The target is a bacterial restriction alleviation protein of the Lar family.

Target sequence: MLNKSSSFMCPVCGYPDLNEAPYDSFGCATYSICPCCGTEFGYDDSEVSHSVLREKWVNGGMKWWSEYLPSSTNWNPVRQLEEAGLASGK

Starting minibinder sequence: QNKKKAEAFLRRALKEGAAEHSEDDLELIEKLRKARKEAVAKGLSYEEIFEELKKIMDKYSINEQIRVLKILRSMGNYKLARILSRIIIEKLAQ

Backbone model:
Amino acid sequence: MLNKSSSFMCPVCGYPDLNEAPYDSFGCATYSICPCCGTEFGYDDSEVSHSVLREKWVNGGMKWWSEYLPSSTNWNPVRQLEEAGLASGK
Amino acid sequence: QNKKKAEAFLRRALKEGAAEHSEDDLELIEKLRKARKEAVAKGLSYEEIFEELKKIMDKYSINEQIRVLKILRSMGNYKLARILSRIIIEKLAQ
Repeated sequence: MLNKSSSFMCPVCGYPDLNEAPYDSFGCATYSICPCCGTEFGYDDSEVSHSVLREKWVNGGMKWWSEYLPSSTNWNPVRQLEEAGLASGK
Repeated sequence: QNKKKAEAFLRRALKEGAAEHSEDDLELIEKLRKARKEAVAKGLSYEEIFEELKKIMDKYSINEQIRVLKILRSMGNYKLARILSRIIIEKLAQ
């Protein structure tokens, strides 16, 4: 039984539809991978903050990472960051 | 059956304490991590990921495989640890 259509937000890029939480209820990384930015939680973020990873992704052109799960036709990474509260203010 | 014996053997080996890190062990872990990550990016199924990781693991001794599994369990990386457990069990059950 799928008890689950809930989604989780990626703390790096703001992608809103993760199928698995980046961290479990004990705060332990799940080693899941965001399809949008490609962050592997537990590895990429073990010694580097989410904000540093976000800057790297932004500076790299905000590219969609997954080759299989395509972004929606209306995907806008700047809007995604804004809606997640992760956009840089000026 | 042979699978039950393999499972029992691995369970005992895993009880023998925390794994020690070596450069070779960390290198293998990185190979496995990169291979899984690339496979996930391409949408490979669990079975396809299993086969890719098995090809890598087959190049290493059973003792190295078990040592790496211990390290992954201690890290909490159960995404890789579950796959490696299955690979090791199948090899031991042959």

All structures and binding outcomes described here come from computation, not from experiment.

## Trial 1: R36L

In the starting design, the first parent, R36 of helix 2 formed a salt bridge with target E40 and a hydrogen bond to the backbone of target Y31. With leucine in its place, predicted binding was much weaker. No reliable bound arrangement emerged, plausibly because a hydrocarbon side chain can supply neither polar interaction.

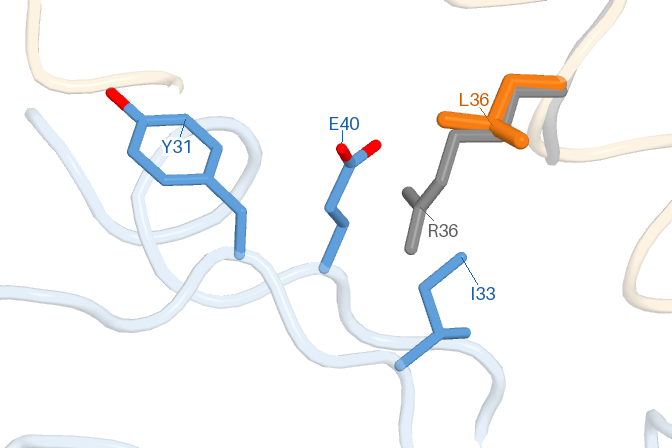
R36L is shown near target Y31, I33 and E40, with the old side chain gray, the new one orange and target residues blue. Here and below, any dashes link polar atoms that lie close in one sampled model; some don't hold up in repeat predictions, and the text doesn't count them.

## Trial 2: K79E

Binder K79, in helix 5, paired with target E20, hydrogen-bonded to the backbone of target T30 and lay against target Y31. Glutamate here was strongly disfavored by the calculation. The complex could not be modelled with confidence, but a negative charge would presumably forfeit both polar links and repel E20.

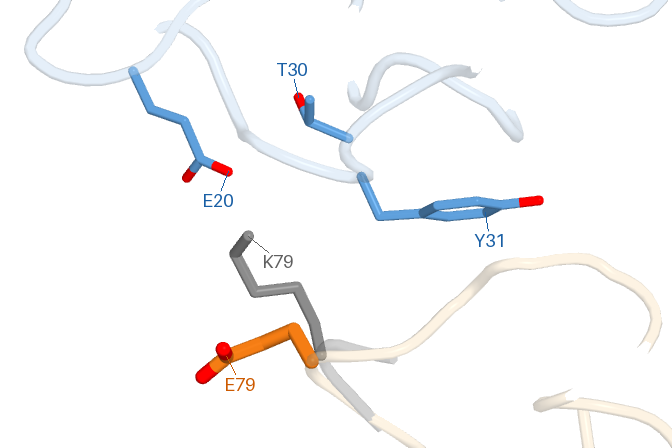
K79E is shown with target E20, T30 and Y31.

## Trial 3: V40I

Binder V40, in helix 2, rested against target I33 and W65. Isoleucine was predicted to be tolerated, with no clear gain, so the parent was kept. I40 retained only the W65 contact, while binder M75 gained contact with target Y43 and binder E30 lost its hydrogen bond to it. Either branched hydrophobic residue apparently suited the site.

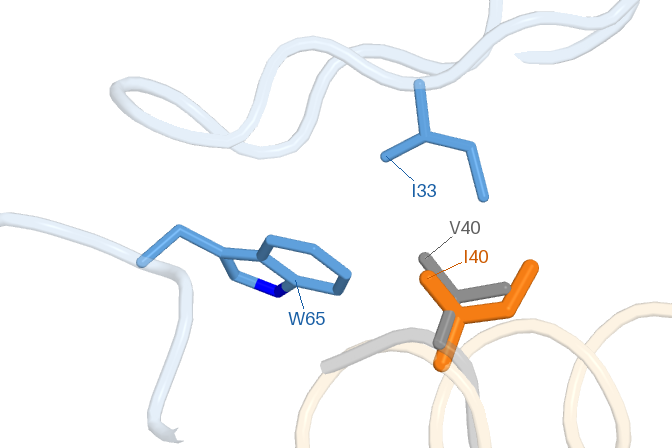
V40I is shown beside target I33 and W65.

## Trial 4: H21V

H21 lay in a binder loop and had no persistent contact with the target. The valine variant was expected to be a stronger binder and became the parent. V21 made no lasting contact either, so the interface does not explain the gain. An effect on the loop's own conformation is possible.

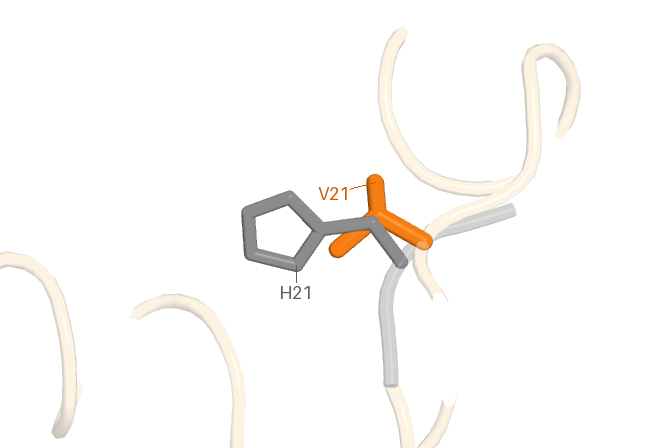
H21V is shown with no target residue near enough to draw.

## Trial 5: K42R

Binder K42, in helix 2, only grazed target E67 and Y68. Predicted binding was weaker with arginine, and lysine stayed. R42 kept the positive charge and the same marginal contacts, leaving no evident cause for the decline.

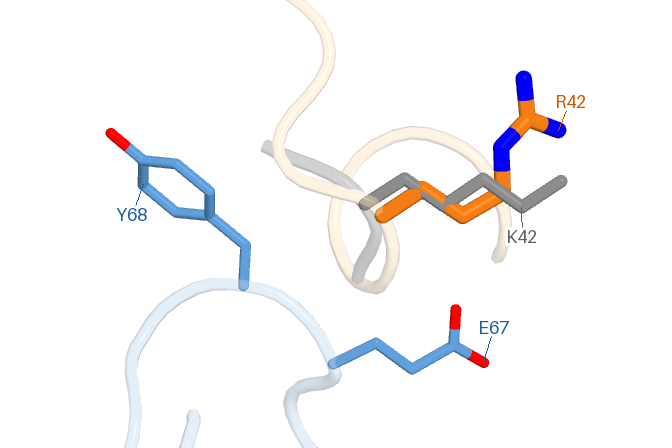
K42R is shown with target E67 and Y68.

## Trial 6: R33K

Binder R33, in helix 2, lay against target E40 and Y43 and formed a salt bridge with E40. Its replacement by lysine was predicted to be severely damaging. K33 touched only Y43, and the backbone hydrogen bond from binder M75 to target Y31 disappeared. Positive charge alone was apparently insufficient: engaging E40 may require arginine's longer reach and broad guanidinium group.

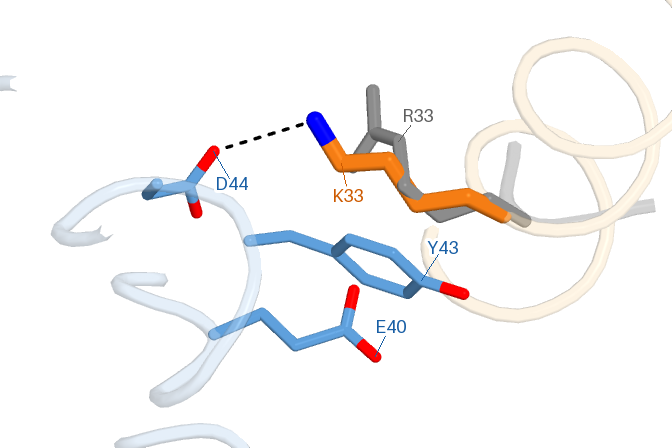
R33K is shown with target E40, Y43 and D44.

## Trial 7: K79V

Valine replaced the binder lysine that linked target E20, T30 and Y31. The variant was expected to be a much weaker binder. V79 still met Y31, but the salt bridge and the backbone hydrogen bond were gone, suggesting that much of lysine's value lay in its charged tip.

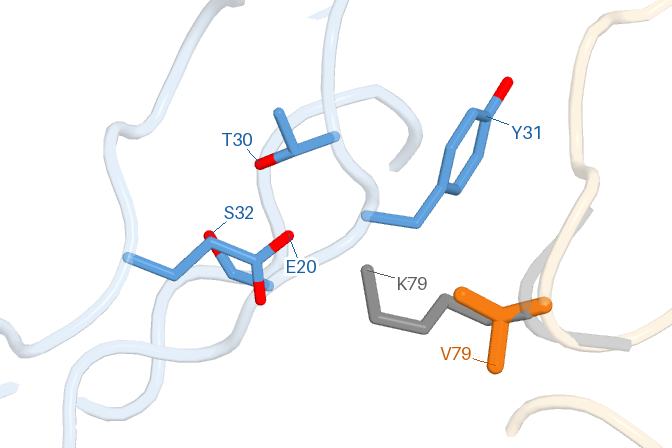
K79V is shown near target E20, T30, Y31 and S32.

## Trial 8: A41F

Binder A41, in helix 2, touched target W65 and shared main-chain hydrogen bonds with target E67 and Y68. Phenylalanine was disfavored by the calculation and was not kept. F41 preserved those interactions and added contact with target S66 and E67, while binder E30 settled against target Y43. More contact did not help, perhaps because an aromatic ring is a poor partner for the polar S66 and E67.

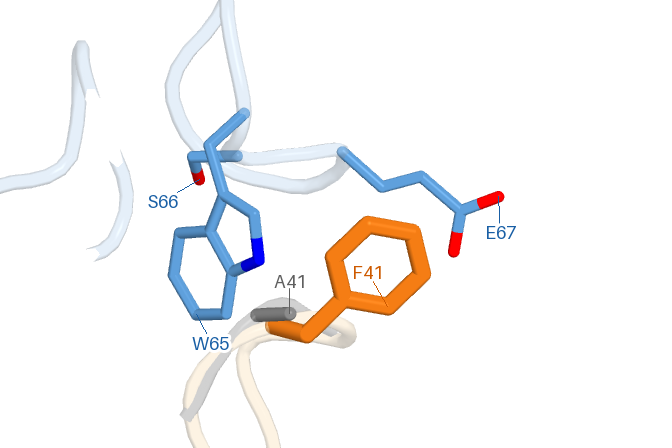
A41F is shown beside target W65, S66 and E67.

## Trial 9: A18I

A18, in a binder loop, made no sustained contact with the target. Isoleucine gave weaker predicted binding, so the parent stood. I18 also failed to engage the target, and the contacts offer no explanation.

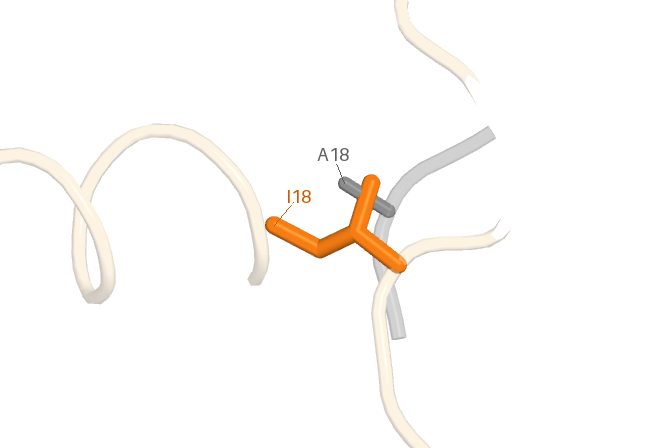
A18I is shown without target residues, none being close enough to draw.

## Trial 10: K79P

Proline was placed in helix 5, where binder K79 had contacted target E20, T30 and Y31. The calculation strongly disfavored it. As with valine, only the Y31 contact survived. The missing polar links were the likely common cause, although proline may also have strained the helix.

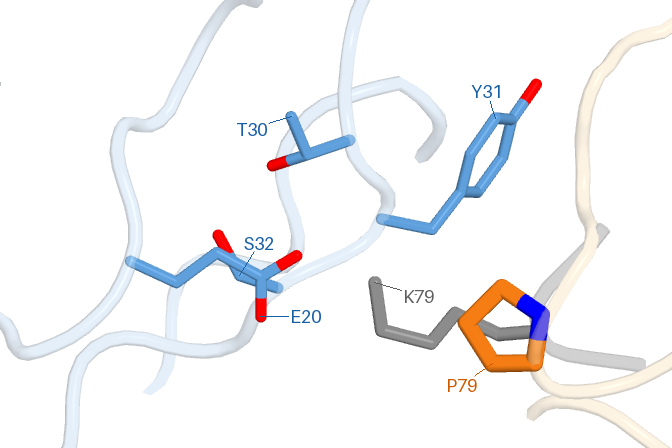
K79P is shown with target E20, T30, Y31 and S32.

## Trial 11: L72I

Binder L72, in helix 4, had no regular partner on the target. Its isomer isoleucine was predicted to be damaging. I72 brushed target Y43, and binder V40 lost contact with target W65. Moving the side-chain branch nearer the backbone may have shifted the packing of the binder's helices.

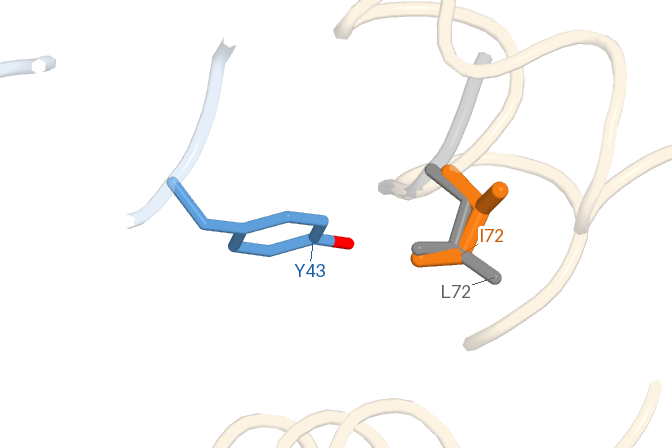
L72I is shown near target Y43.

## Trial 12: R36S

Serine replaced binder R36, which had held target E40 and the backbone of target Y31. Predicted binding was far weaker, and the calculation found no dependable placement for the binder. Serine can form hydrogen bonds, but it is uncharged and was probably too short to reach arginine's partners.

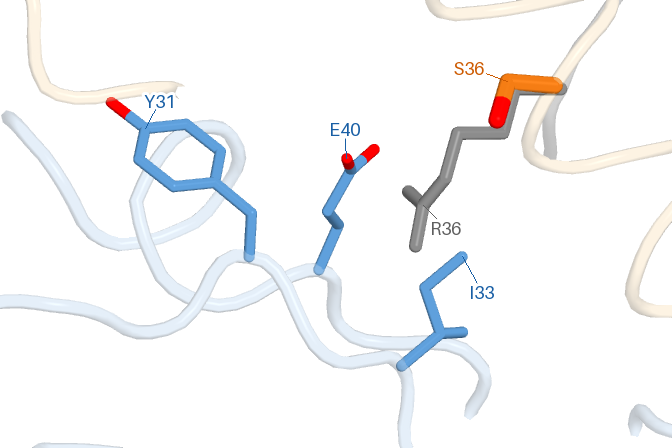
R36S is shown laid onto the parent's pose, with target Y31, I33 and E40.

## Trial 13: R36M

The same arginine, partner of target E40 and Y31, was changed to methionine. This variant was expected to be a much weaker binder. M36 had no stable target contact, binder V40 parted from target W65, and binder K79 lost its hydrogen bond to target T30. A new salt bridge between binder R33 and target D44 did not compensate. Taken with leucine and serine, this suggested that position 36 needed a charged, hydrogen-bonding tip as well as length.

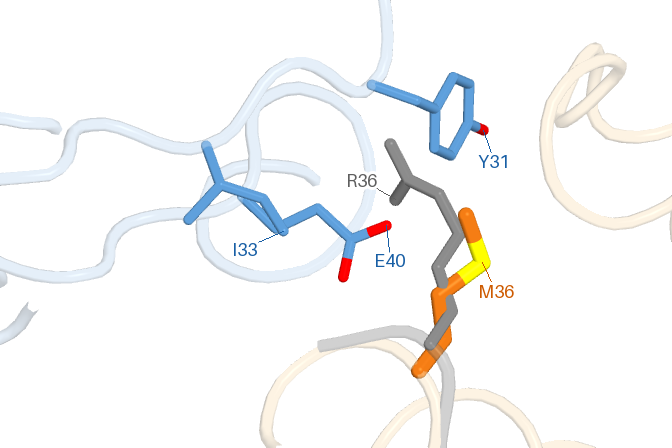
R36M is shown with target Y31, I33 and E40.

## Trial 14: A41K

Lysine replaced binder A41, which sat against target W65 and bonded through its backbone to target E67 and Y68. The replacement was predicted to be advantageous, and H21V+A41K became the parent. K41 kept alanine's interactions, lay along E67 and formed a salt bridge with it, while binder I29 gained contact with target Y43. Unlike phenylalanine, lysine offered a complementary charge to this target loop, which probably explains the difference.

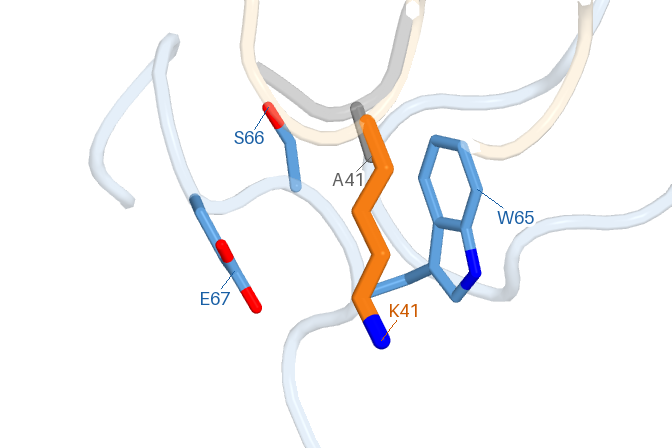
A41K is shown beside target W65, S66 and E67.

## Trial 15: N77M

In this parent, binder loop residue N77 touched target Y31 and hydrogen-bonded to target Y43. Predicted binding was weaker with methionine. M77 kept the Y31 contact but not the hydrogen bond. Binder I29 and M75 also left Y43, although binder E30 gained a hydrogen bond to it, and binder K41 lost its backbone bond to target Y68. The small polar amide may have helped to organize the contacts around Y43.

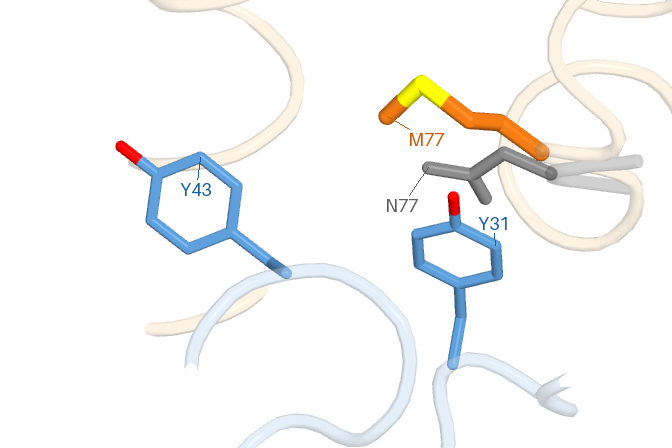
N77M is shown with target Y31 and Y43.

## Trial 16: K37E

Binder K37, in helix 2, lay across target I33 and W65, hydrogen-bonded to the backbone of target G38 and paired with target D44. Glutamate was predicted to be highly damaging. E37 kept only the W65 contact and brought negative charge close to target E40 and D44, making repulsion a likely cause. Among other shifts, binder K41 lost its salt bridge to target E67, and binder R33 no longer rested against target E40.

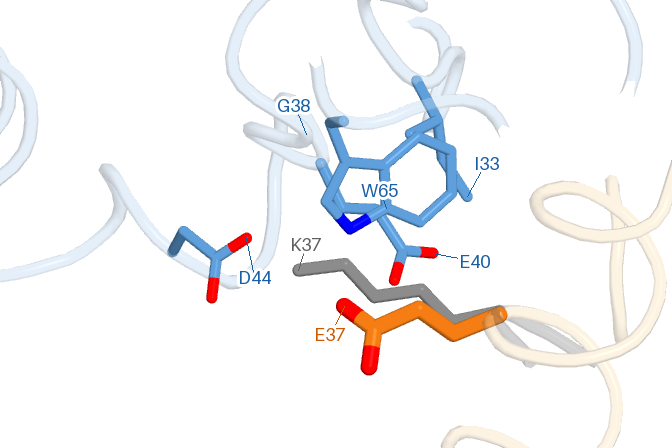
K37E is shown with target I33, G38, E40, D44 and W65.

## Trial 17: V40I

Isoleucine again replaced binder V40, the neighbor of target I33 and W65, this time in the H21V+A41K parent. Predicted binding was essentially unchanged, and valine was retained. I40 touched both target residues, so its extra carbon seemed to fit without contributing much.

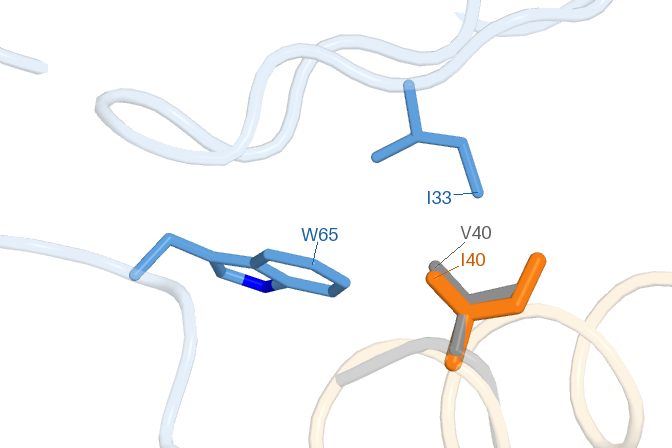
V40I is shown near target I33 and W65.

## Trial 18: K37R

Arginine replaced binder K37, which had contacted target I33, G38, D44 and W65. It was predicted to be tolerated but did not displace the parent. R37 kept the I33, G38 and W65 interactions and formed its salt bridge with target E40 instead of D44. Binder E30 gained a hydrogen bond to target Y43, binder I29 and M75 lost contact with that ring, and M75 lost its bond to target Y31. Either long, positive side chain apparently suited this acidic patch.

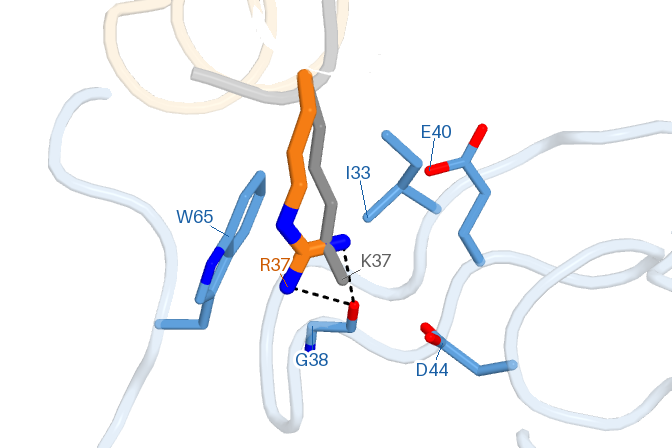
K37R is shown with target I33, G38, E40, D44 and W65.

## The final design and what the target favors

The best design was H21V+A41K. Its complex was modelled with confidence, and it was expected to be a much stronger binder than the starting design.

Final sequence: QNKKKAEAFLRRALKEGAAEVSEDDLELIEKLRKARKEAVKKGLSYEEIFEELKKIMDKYSINEQIRVLKILRSMGNYKLARILSRIIIEKLAQ

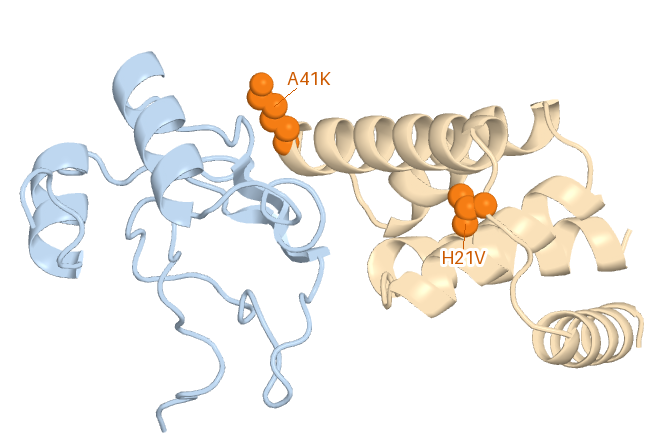
The whole final complex is shown with the target pale blue, the binder pale orange and the side chains changed by H21V+A41K as orange spheres.

The predictions favor a binder that meets this target's acidic residues with long, positive side chains, mostly from helix 2. Arginine is preferred at binder positions 33 and 36, both facing target E40. Position 37 accepts lysine or arginine near target D44 and E40, while lysine suits position 41 beside target E67 and position 79 beside target E20. Several of these residues also hydrogen-bond to the target's backbone, so geometry probably matters along with charge.

Around these charges, the calculations favor valine or isoleucine at binder position 40 against target W65, and asparagine at 77 by target Y31 and Y43, with binder I29 and M75 also touching Y43. Valine is preferred to histidine at binder position 21, for reasons the contacts do not reveal.

The binder changes most strongly disfavored are acidic residues at 37 or 79, uncharged residues at 36 or 79, and lysine at 33. Smaller predicted penalties argue against the added hydrophobic bulk of A18I, A41F and N77M, and against K42R and L72I, however conservative those replacements appear.